# Designing an antibody against a Selenomonas DUF4160 protein

A methionine sits at the very start of the target, a DUF4160 domain-containing protein from Selenomonas. Its flexible, nonpolar side chain lies against the light chain of the starting antibody Fv.

Target sequence: MPIISMFYGIKVYIYDERDGKHNKPHLHAYYADDEIVLDLEGNVMEGSLPRKKQALLIAWTMLHEEELKANYDLMLDGQLPFRIEPLK

Starting design: VH: QVQLVQSGGEVKKPGASVKVSCKASGYTFTDDDISWVRQAPGQGLEWMGWIDPKEGVTNYEQKFQGRVTMTTDTSTGTAYMELRSLTSDDTAVYYCARRYWGEGYPAYEDYIDVWGQGTTVTVSS VL: DIQLTQSPDSLAVSLGERATINCKSSQSLPYNPGGNDDLAWYQQKPGQPPKLLIYWASTRESGVPDRFSGSGSGTDFTLTISSLQAEDVAVYYCQQNTPRTVTFGGGTKVDIK

All structures are computed, and each mutation's effect is inferred from a model's assessment of the interface rather than measured. Numbering runs sequentially along each chain. H: and L: mark the antibody's heavy and light chains, and unprefixed residues belong to the target. Each candidate is compared with the parent sequence, the best design so far.

## 1. H:E55D + H:Y108R

H:Glu55 rests on Tyr8 and Gly9 and forms a salt bridge with Lys53. H:Tyr108 lies along Ile3, Ile4, Ser5 and Arg83, with a backbone hydrogen bond to Ile3. How does this candidate fare against the parent sequence?

Prediction: It fares worse. The model finds no reliable pose. The shorter acid may fall short of Lys53, or the new arginine may be repelled by Arg83.

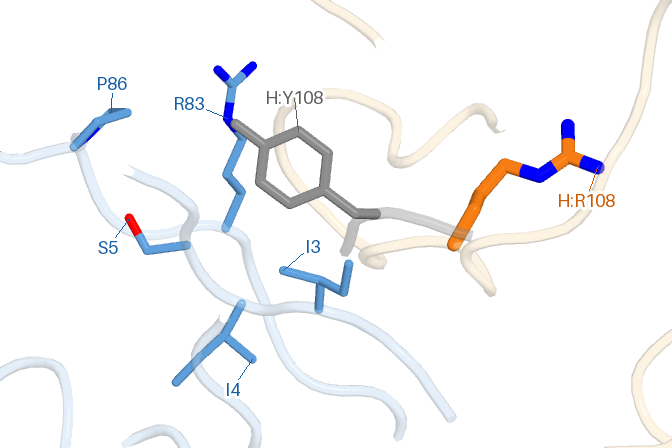
H:Y108R near Ile3, Ile4, Ser5 and Arg83, with the old side chain gray, the new one orange and target residues blue. Each close-up shows one of several predicted models, with close polar atoms joined by dashes; the text follows the consensus of the predictions, so the two can differ.

## 2. H:G104Y + L:P99T

H:Gly104 grazes Arg83, while L:Pro99 nestles against Met1, Tyr13 and Tyr30. Is this candidate worth pursuing for binding?

Prediction: No, it binds far worse. No placement is convincing. Tyrosine may crowd the CDR-H3 loop, and threonine may suit the nonpolar patch less than proline does.

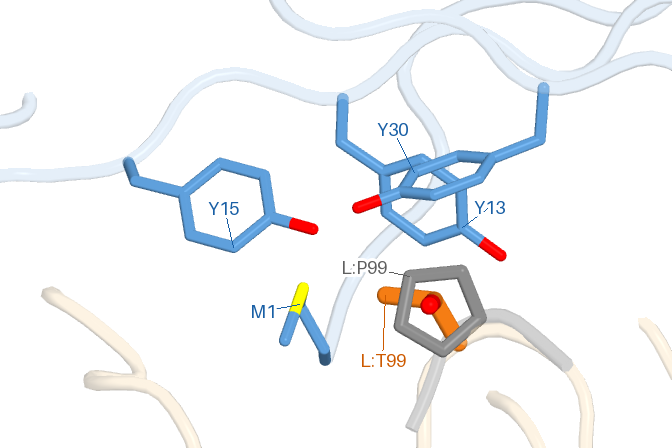
L:P99T near Met1, Tyr13, Tyr15 and Tyr30.

## 3. H:D33Q + H:A107G

H:Asp33 forms a salt bridge with Lys11, and H:Ala107 brushes Pro2, Ile3, Pro81 and Arg83. Is binding impaired?

Prediction: Yes, it is impaired. The pose becomes uncertain. Neutral glutamine cannot keep the salt bridge, and glycine may loosen CDR-H3, so either could be responsible.

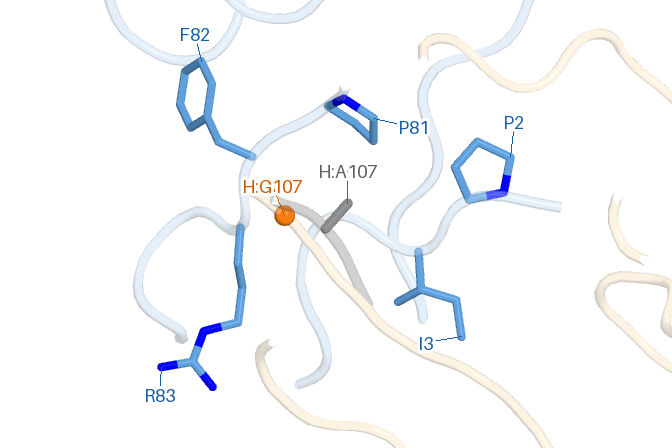
H:A107G near Pro2, Ile3, Pro81 and Arg83.

## 4. H:A107G + L:R100Y

H:Ala107 sits lightly against Pro2, Ile3, Pro81 and Arg83, while L:Arg100 leans on Tyr30 and Asp33. Would these mutations make binding worse or better?

Prediction: Far worse. Again there is no trustworthy pose. Removing a positive charge beside the acidic Asp33 is a plausible cause, although both candidates carrying H:A107G fall behind.

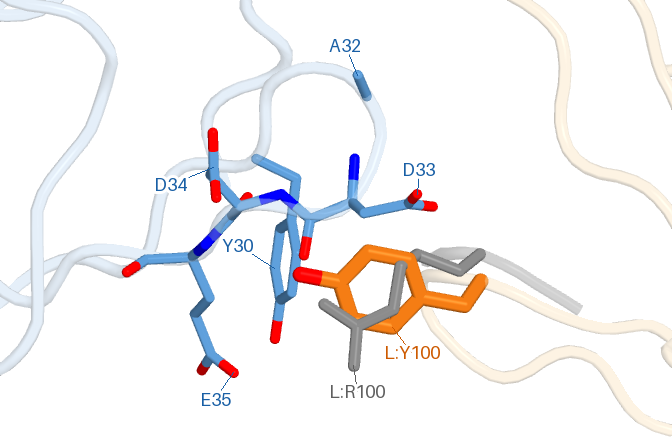
L:R100Y near Tyr30, Asp33 and Glu35, with the variant laid onto the earlier pose.

## 5. L:N32I + L:R100K

L:Asn32 only skims Arg18, and L:Arg100 rests on Tyr30 and Asp33. Is binding tighter or looser after these mutations?

Prediction: Tighter, and this becomes the parent sequence. L:Ile32 packs against Pro2. L:Lys100 keeps arginine's contacts and adds a hydrogen bond to the Asp33 backbone. Elsewhere, H:Asn59 bonds to the Ala32 backbone and L:Pro33 leaves Leu80. New nonpolar packing and a better-placed positive charge could both contribute.

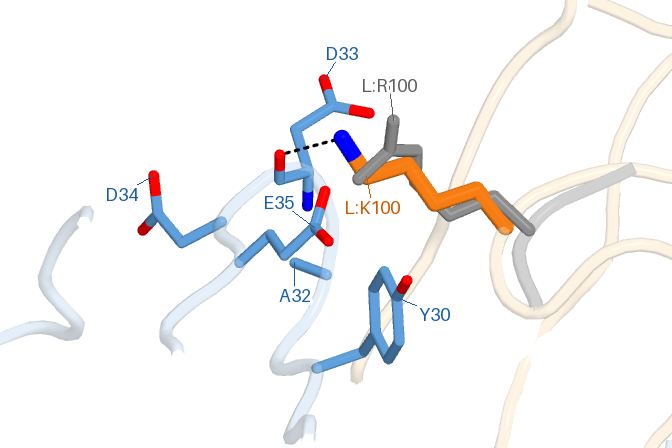
L:R100K near Tyr30, Asp33 and Glu35.

## 6. L:P30R + L:P99G

L:Pro30 lies against Met1 and Tyr15, and L:Pro99 against Met1, Tyr13 and Tyr30. How does the candidate compare with its parent?

Prediction: It fares about equally, so the parent stays. L:Arg30 just reaches Asp16 and Arg18, and the L:Gly99 backbone hydrogen-bonds to Tyr13. H:Asp52 gains a salt bridge with Lys11, while H:Glu55 loses its own with Lys53 and CDR-H3 loses backbone bonds to Ile3 and Arg83. The gains and losses seem to cancel.

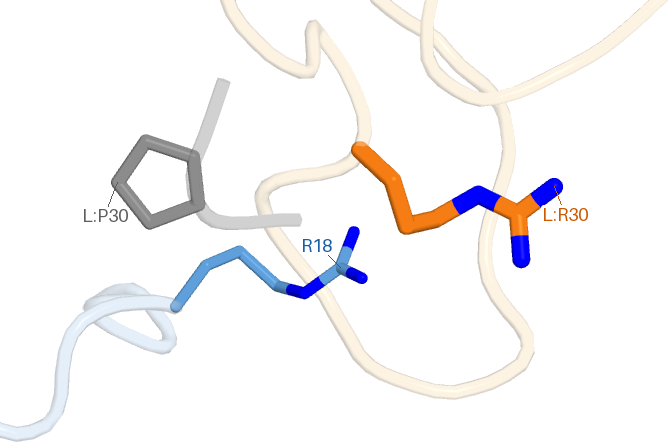
L:P30R near Arg18, with the old binder laid onto the new pose.

## 7. H:N59L + L:P30R

H:Asn59 hydrogen-bonds to Asp33 and the Ala32 backbone, while L:Pro30 touches Met1 and Tyr15. Is this pair worth pursuing?

Prediction: Yes, it binds better, and both mutations carry forward. H:Leu59 packs against Asp33, L:Arg30 has no lasting contact, and L:Pro33 moves from Gly78 to Asp16. Exposed hydrogen bonds compete with water, so trading them for packing may pay, though leucine's share of the gain is not isolated.

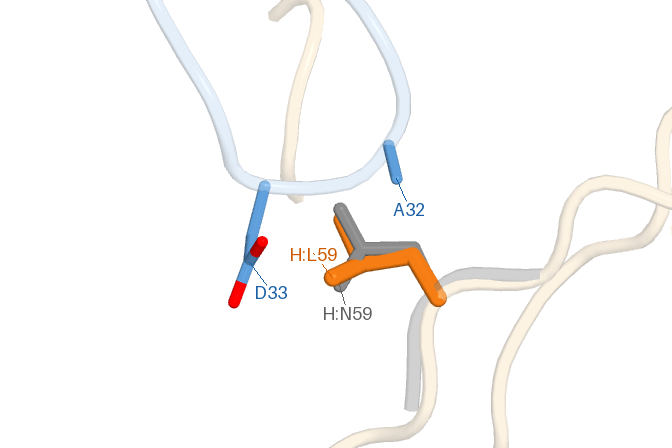
H:N59L beside Ala32 and Asp33.

## 8. H:D110I + L:Y31L

H:Asp110 grazes Met1 and Tyr13. L:Tyr31 packs against Met1 and shares a backbone hydrogen bond with Asp16. Does binding suffer?

Prediction: Yes, severely. The antibody adopts a different pose, with L:Leu31 brushing Ala59 and Leu63 and H:Ile110 making no consistent contact. Replacing polar groups near Met1 with purely nonpolar ones may unsettle the loops there.

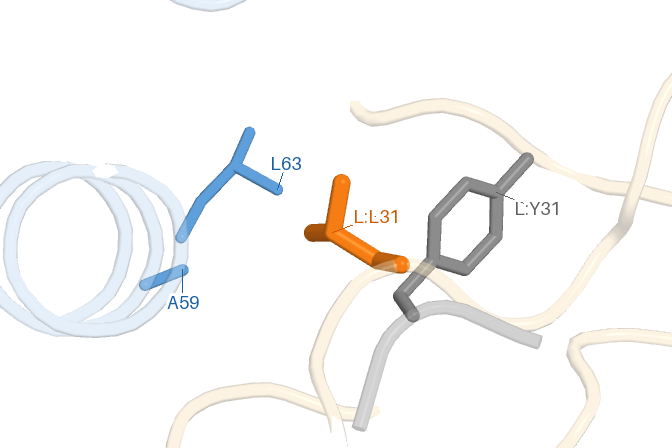
L:Y31L near Ala59 and Leu63, with the old binder laid onto the new pose.

## 9. H:G102Y + L:K100Y

The H:Gly102 backbone hydrogen-bonds to Arg83. L:Lys100 lies on Tyr30 and Asp33 and bonds to the latter's backbone. Would these tyrosines make the binder worse or better?

Prediction: Far worse. The model cannot place it with confidence. Both candidates with tyrosine at L:100 drop sharply, which suggests a preference for positive charge, but a bulky ring at H:102 could also disrupt the approach to Arg83.

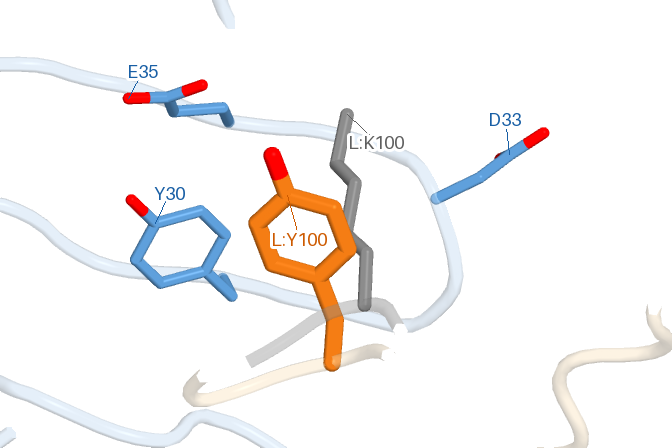
L:K100Y near Tyr30, Asp33 and Glu35, with the variant laid onto the earlier pose.

## 10. H:E109V + L:T98V

H:Glu109 packs against Met1, which L:Thr98 touches only lightly. Is binding tighter or looser with valine at both positions?

Prediction: Looser. H:Val109 loses steady contact, and L:Val98 still only grazes Met1. L:Ile32 leaves Met75, although new packing appears at Gly78 and Leu80. Valine may be too short to stand in for glutamate against Met1.

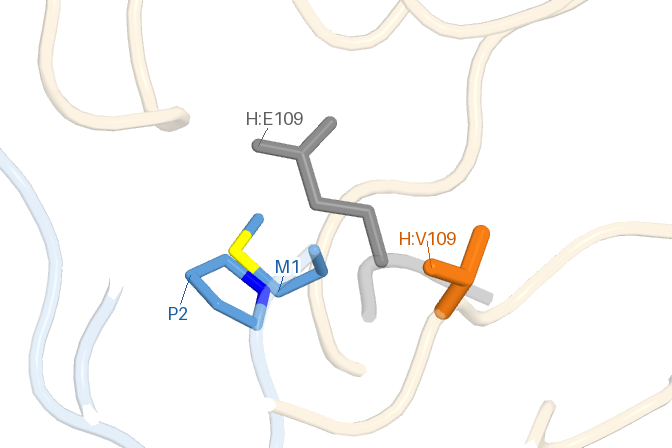
H:E109V near Met1 and Pro2.

## 11. H:D52N

H:Asp52 makes glancing contact with Gly9. How does its neutral counterpart fare?

Prediction: About equally, and the parent is kept. H:Asn52 has no persistent target contact. Because this mutation comes alone, it suggests that the charge here contributes little in this parent, despite the nearby Lys11.

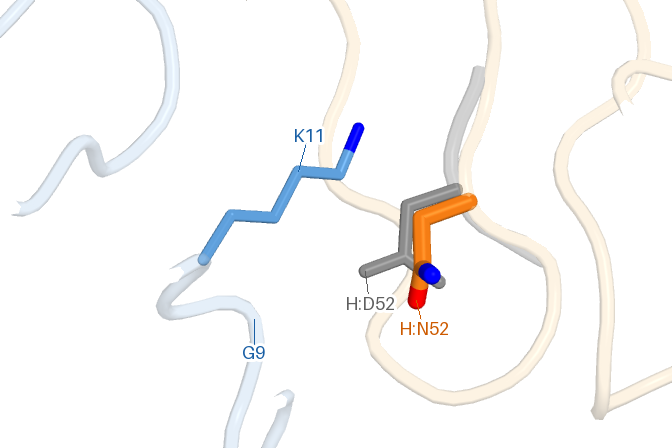
H:D52N near Gly9 and Lys11.

## 12. H:P106V

H:Pro106, in CDR-H3, rests on Leu80. Is valine here worth pursuing?

Prediction: Yes, it binds better and becomes the parent sequence. H:Val106 keeps the Leu80 contact. H:Tyr105 exchanges packing on Phe82 for a backbone hydrogen bond with Arg83, and H:Ala107 settles against Pro81. Removing proline's ring probably lets the loop align with this stretch of target backbone while staying nonpolar beside Leu80.

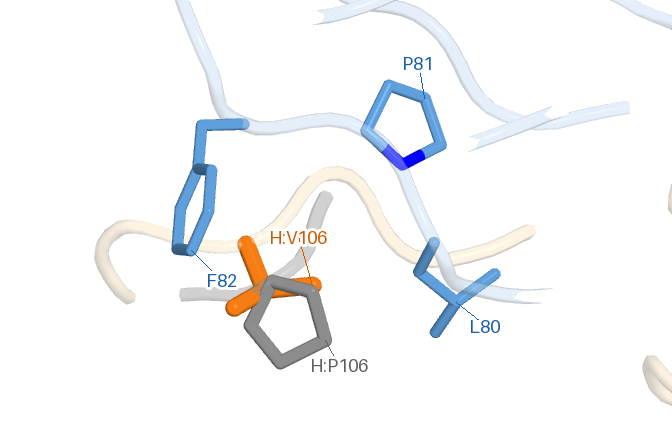
H:P106V beside Leu80, Pro81 and Phe82.

## 13. H:V57F + L:I32Y

H:Val57 sits on Tyr31 and Ala32, while L:Ile32 fits among Pro2, Met75, Gly78 and Pro81. Do aromatic replacements impair binding?

Prediction: Yes, they do. H:Phe57 keeps Tyr31 but trades Ala32 for Gly9. L:Tyr32 extends to Ile14, Gln79 and Leu80 and hydrogen-bonds to the Met75 and Gln79 backbones. These richer contacts do not explain the decline, though the larger rings may strain the fit.

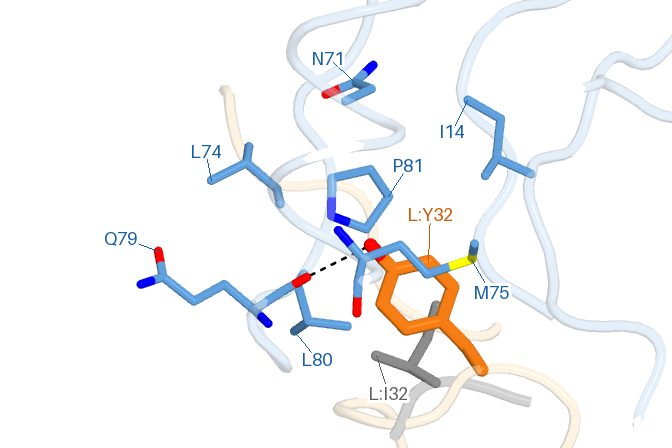
L:I32Y among Ile14, Met75, Gln79, Leu80 and Pro81.

## 14. L:P33T + L:T98G

L:Pro33 leans on Asp16, and L:Thr98 skims Met1. Would these mutations make binding worse or better?

Prediction: Neither, so the parent stands. L:Thr33 brushes Gly78 and L:Gly98 has no stable contact, while H:Glu109 picks up Leu80 and L:Tyr31 picks up Pro2. Both original side chains appear dispensable, or their neighbors compensate.

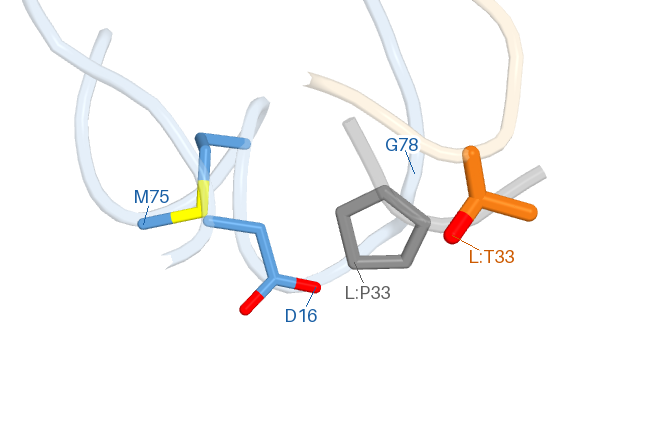
L:P33T near Asp16, Met75 and Gly78.

## 15. L:Y31E

L:Tyr31 lies against Met1 and makes a backbone hydrogen bond with Asp16. Is binding tighter or looser with glutamate?

Prediction: Neither, really, and tyrosine stays. L:Glu31 packs against Met1 and Tyr15, without the Asp16 bond. An aromatic ring seems unnecessary here, perhaps because glutamate's methylene groups can also cover Met1.

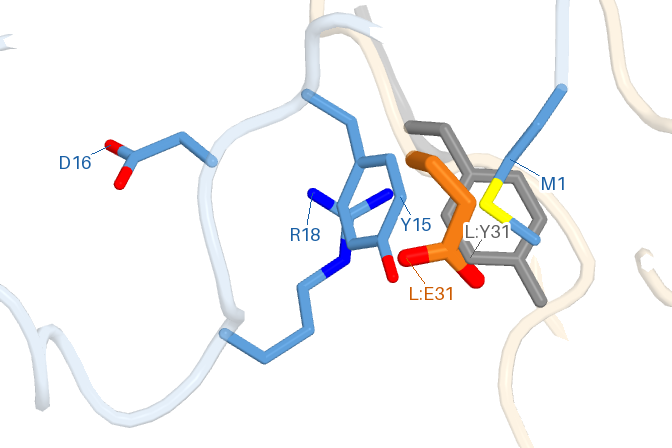
L:Y31E near Met1, Tyr15, Asp16 and Arg18.

## 16. L:Y31D + L:P99G

L:Tyr31 contacts Met1 and the Asp16 backbone, and L:Pro99 sits against Met1, Tyr13 and Tyr30. How does this candidate fare?

Prediction: It fares worse. L:Asp31 packs against Met1 and bonds to its backbone, but L:Gly99 only grazes Met1, and L:Lys100 loses its packing on Asp33. L:P99G causes no net loss alongside L:P30R in an earlier parent, so the cost may come from shrinking both of these Met1 neighbors together.

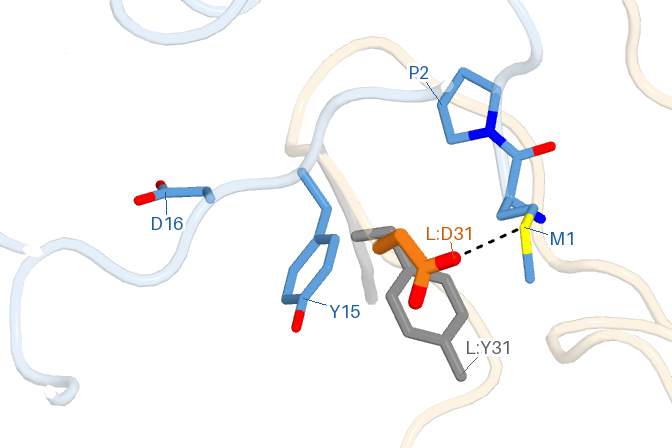
L:Y31D near Met1, Pro2, Tyr15 and Asp16.

## 17. H:D52E + L:P33K

H:Asp52 skims Gly9, while L:Pro33 rests on Asp16. Is this candidate worth pursuing for binding?

Prediction: Yes, it binds better and becomes the parent sequence. H:Glu52 lightly touches Met6 and Gly9, and L:Lys33 brushes Gly78. The L:Ser28 backbone gains a hydrogen bond to Arg18 and H:Tyr105 regains Phe82, while L:Ile32 leaves Met75. The new side chains' faint contacts explain little, so the benefit may be indirect.

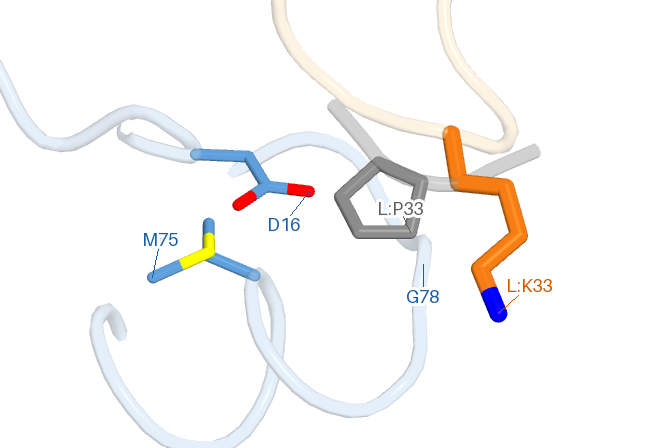
L:P33K near Asp16, Met75 and Gly78.

## 18. L:G35T + L:P99F

L:Gly35 grazes Gly78 and Leu80, and L:Pro99 packs against Met1, Tyr13 and Tyr30. Is binding impaired?

Prediction: Yes, it is impaired. L:Thr35 packs against Leu80, but L:Phe99 retains only a faint touch on Met1. Despite gains elsewhere, H:Trp101 loses its backbone bond to Arg83 and H:Tyr108 leaves Leu80. Phenylalanine may not fit where proline does, or threonine may distort CDR-L1.

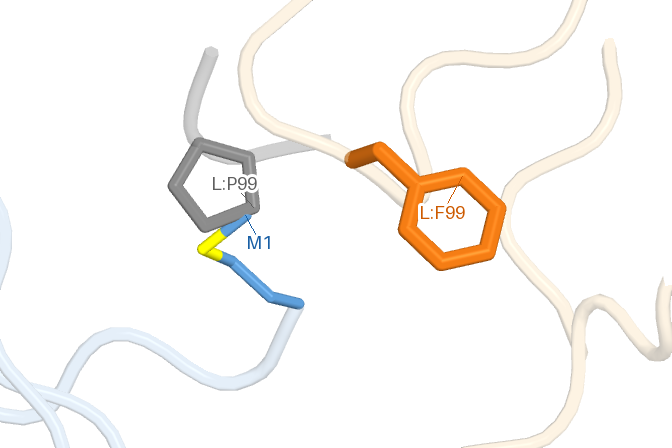
L:P99F near Met1, with the old binder laid onto the new pose.

## The final design

Candidate 17 is the best overall, carrying H:D52E + H:N59L + H:P106V + L:P30R + L:N32I + L:P33K + L:R100K. It is predicted to bind far better than the starting design, with a confidently modelled interface.

Final sequence: VH: QVQLVQSGGEVKKPGASVKVSCKASGYTFTDDDISWVRQAPGQGLEWMGWIEPKEGVTLYEQKFQGRVTMTTDTSTGTAYMELRSLTSDDTAVYYCARRYWGEGYVAYEDYIDVWGQGTTVTVSS VL: DIQLTQSPDSLAVSLGERATINCKSSQSLRYIKGGNDDLAWYQQKPGQPPKLLIYWASTRESGVPDRFSGSGSGTDFTLTISSLQAEDVAVYYCQQNTPKTVTFGGGTKVDIK

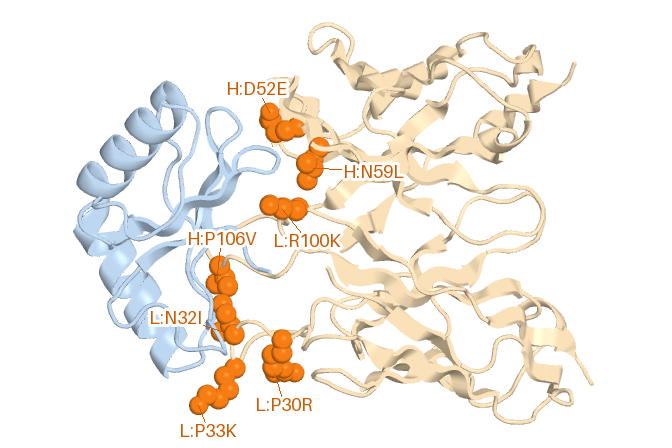
The final complex, with the target pale blue, the binder pale orange and side chains that differ from the start as orange spheres.

## What this target wants

The predictions favor compact nonpolar side chains against the target loop from Gly78 to Arg83. L:Ile32 fits between this loop and Pro2, and H:Val106 covers Leu80 while its neighbors H:Tyr105 and H:Ala107 bond to the backbone of Arg83 and Pro81. H:P106V is the only improvement traced to a single mutation, so the other preferences are more tentative.

Met1 is best kept enclosed by L:Pro99, H:Glu109 and a residue at L:31, where tyrosine and glutamate both serve. H:Trp101 covers Ile3, Met6 and Lys11, while H:Val57 and H:Leu59 flank Ala32. The favored charges are an acid at H:33 facing Lys11 and lysine at L:100, which bonds to the Asp33 backbone and forms a salt bridge with Glu35.

The predictions lean against aromatic replacements at H:57, H:102, H:104, L:32, L:99 and L:100, against glycine at H:107, and against trimming several side chains around Met1 at once. Extra contacts alone do not guarantee better predicted binding.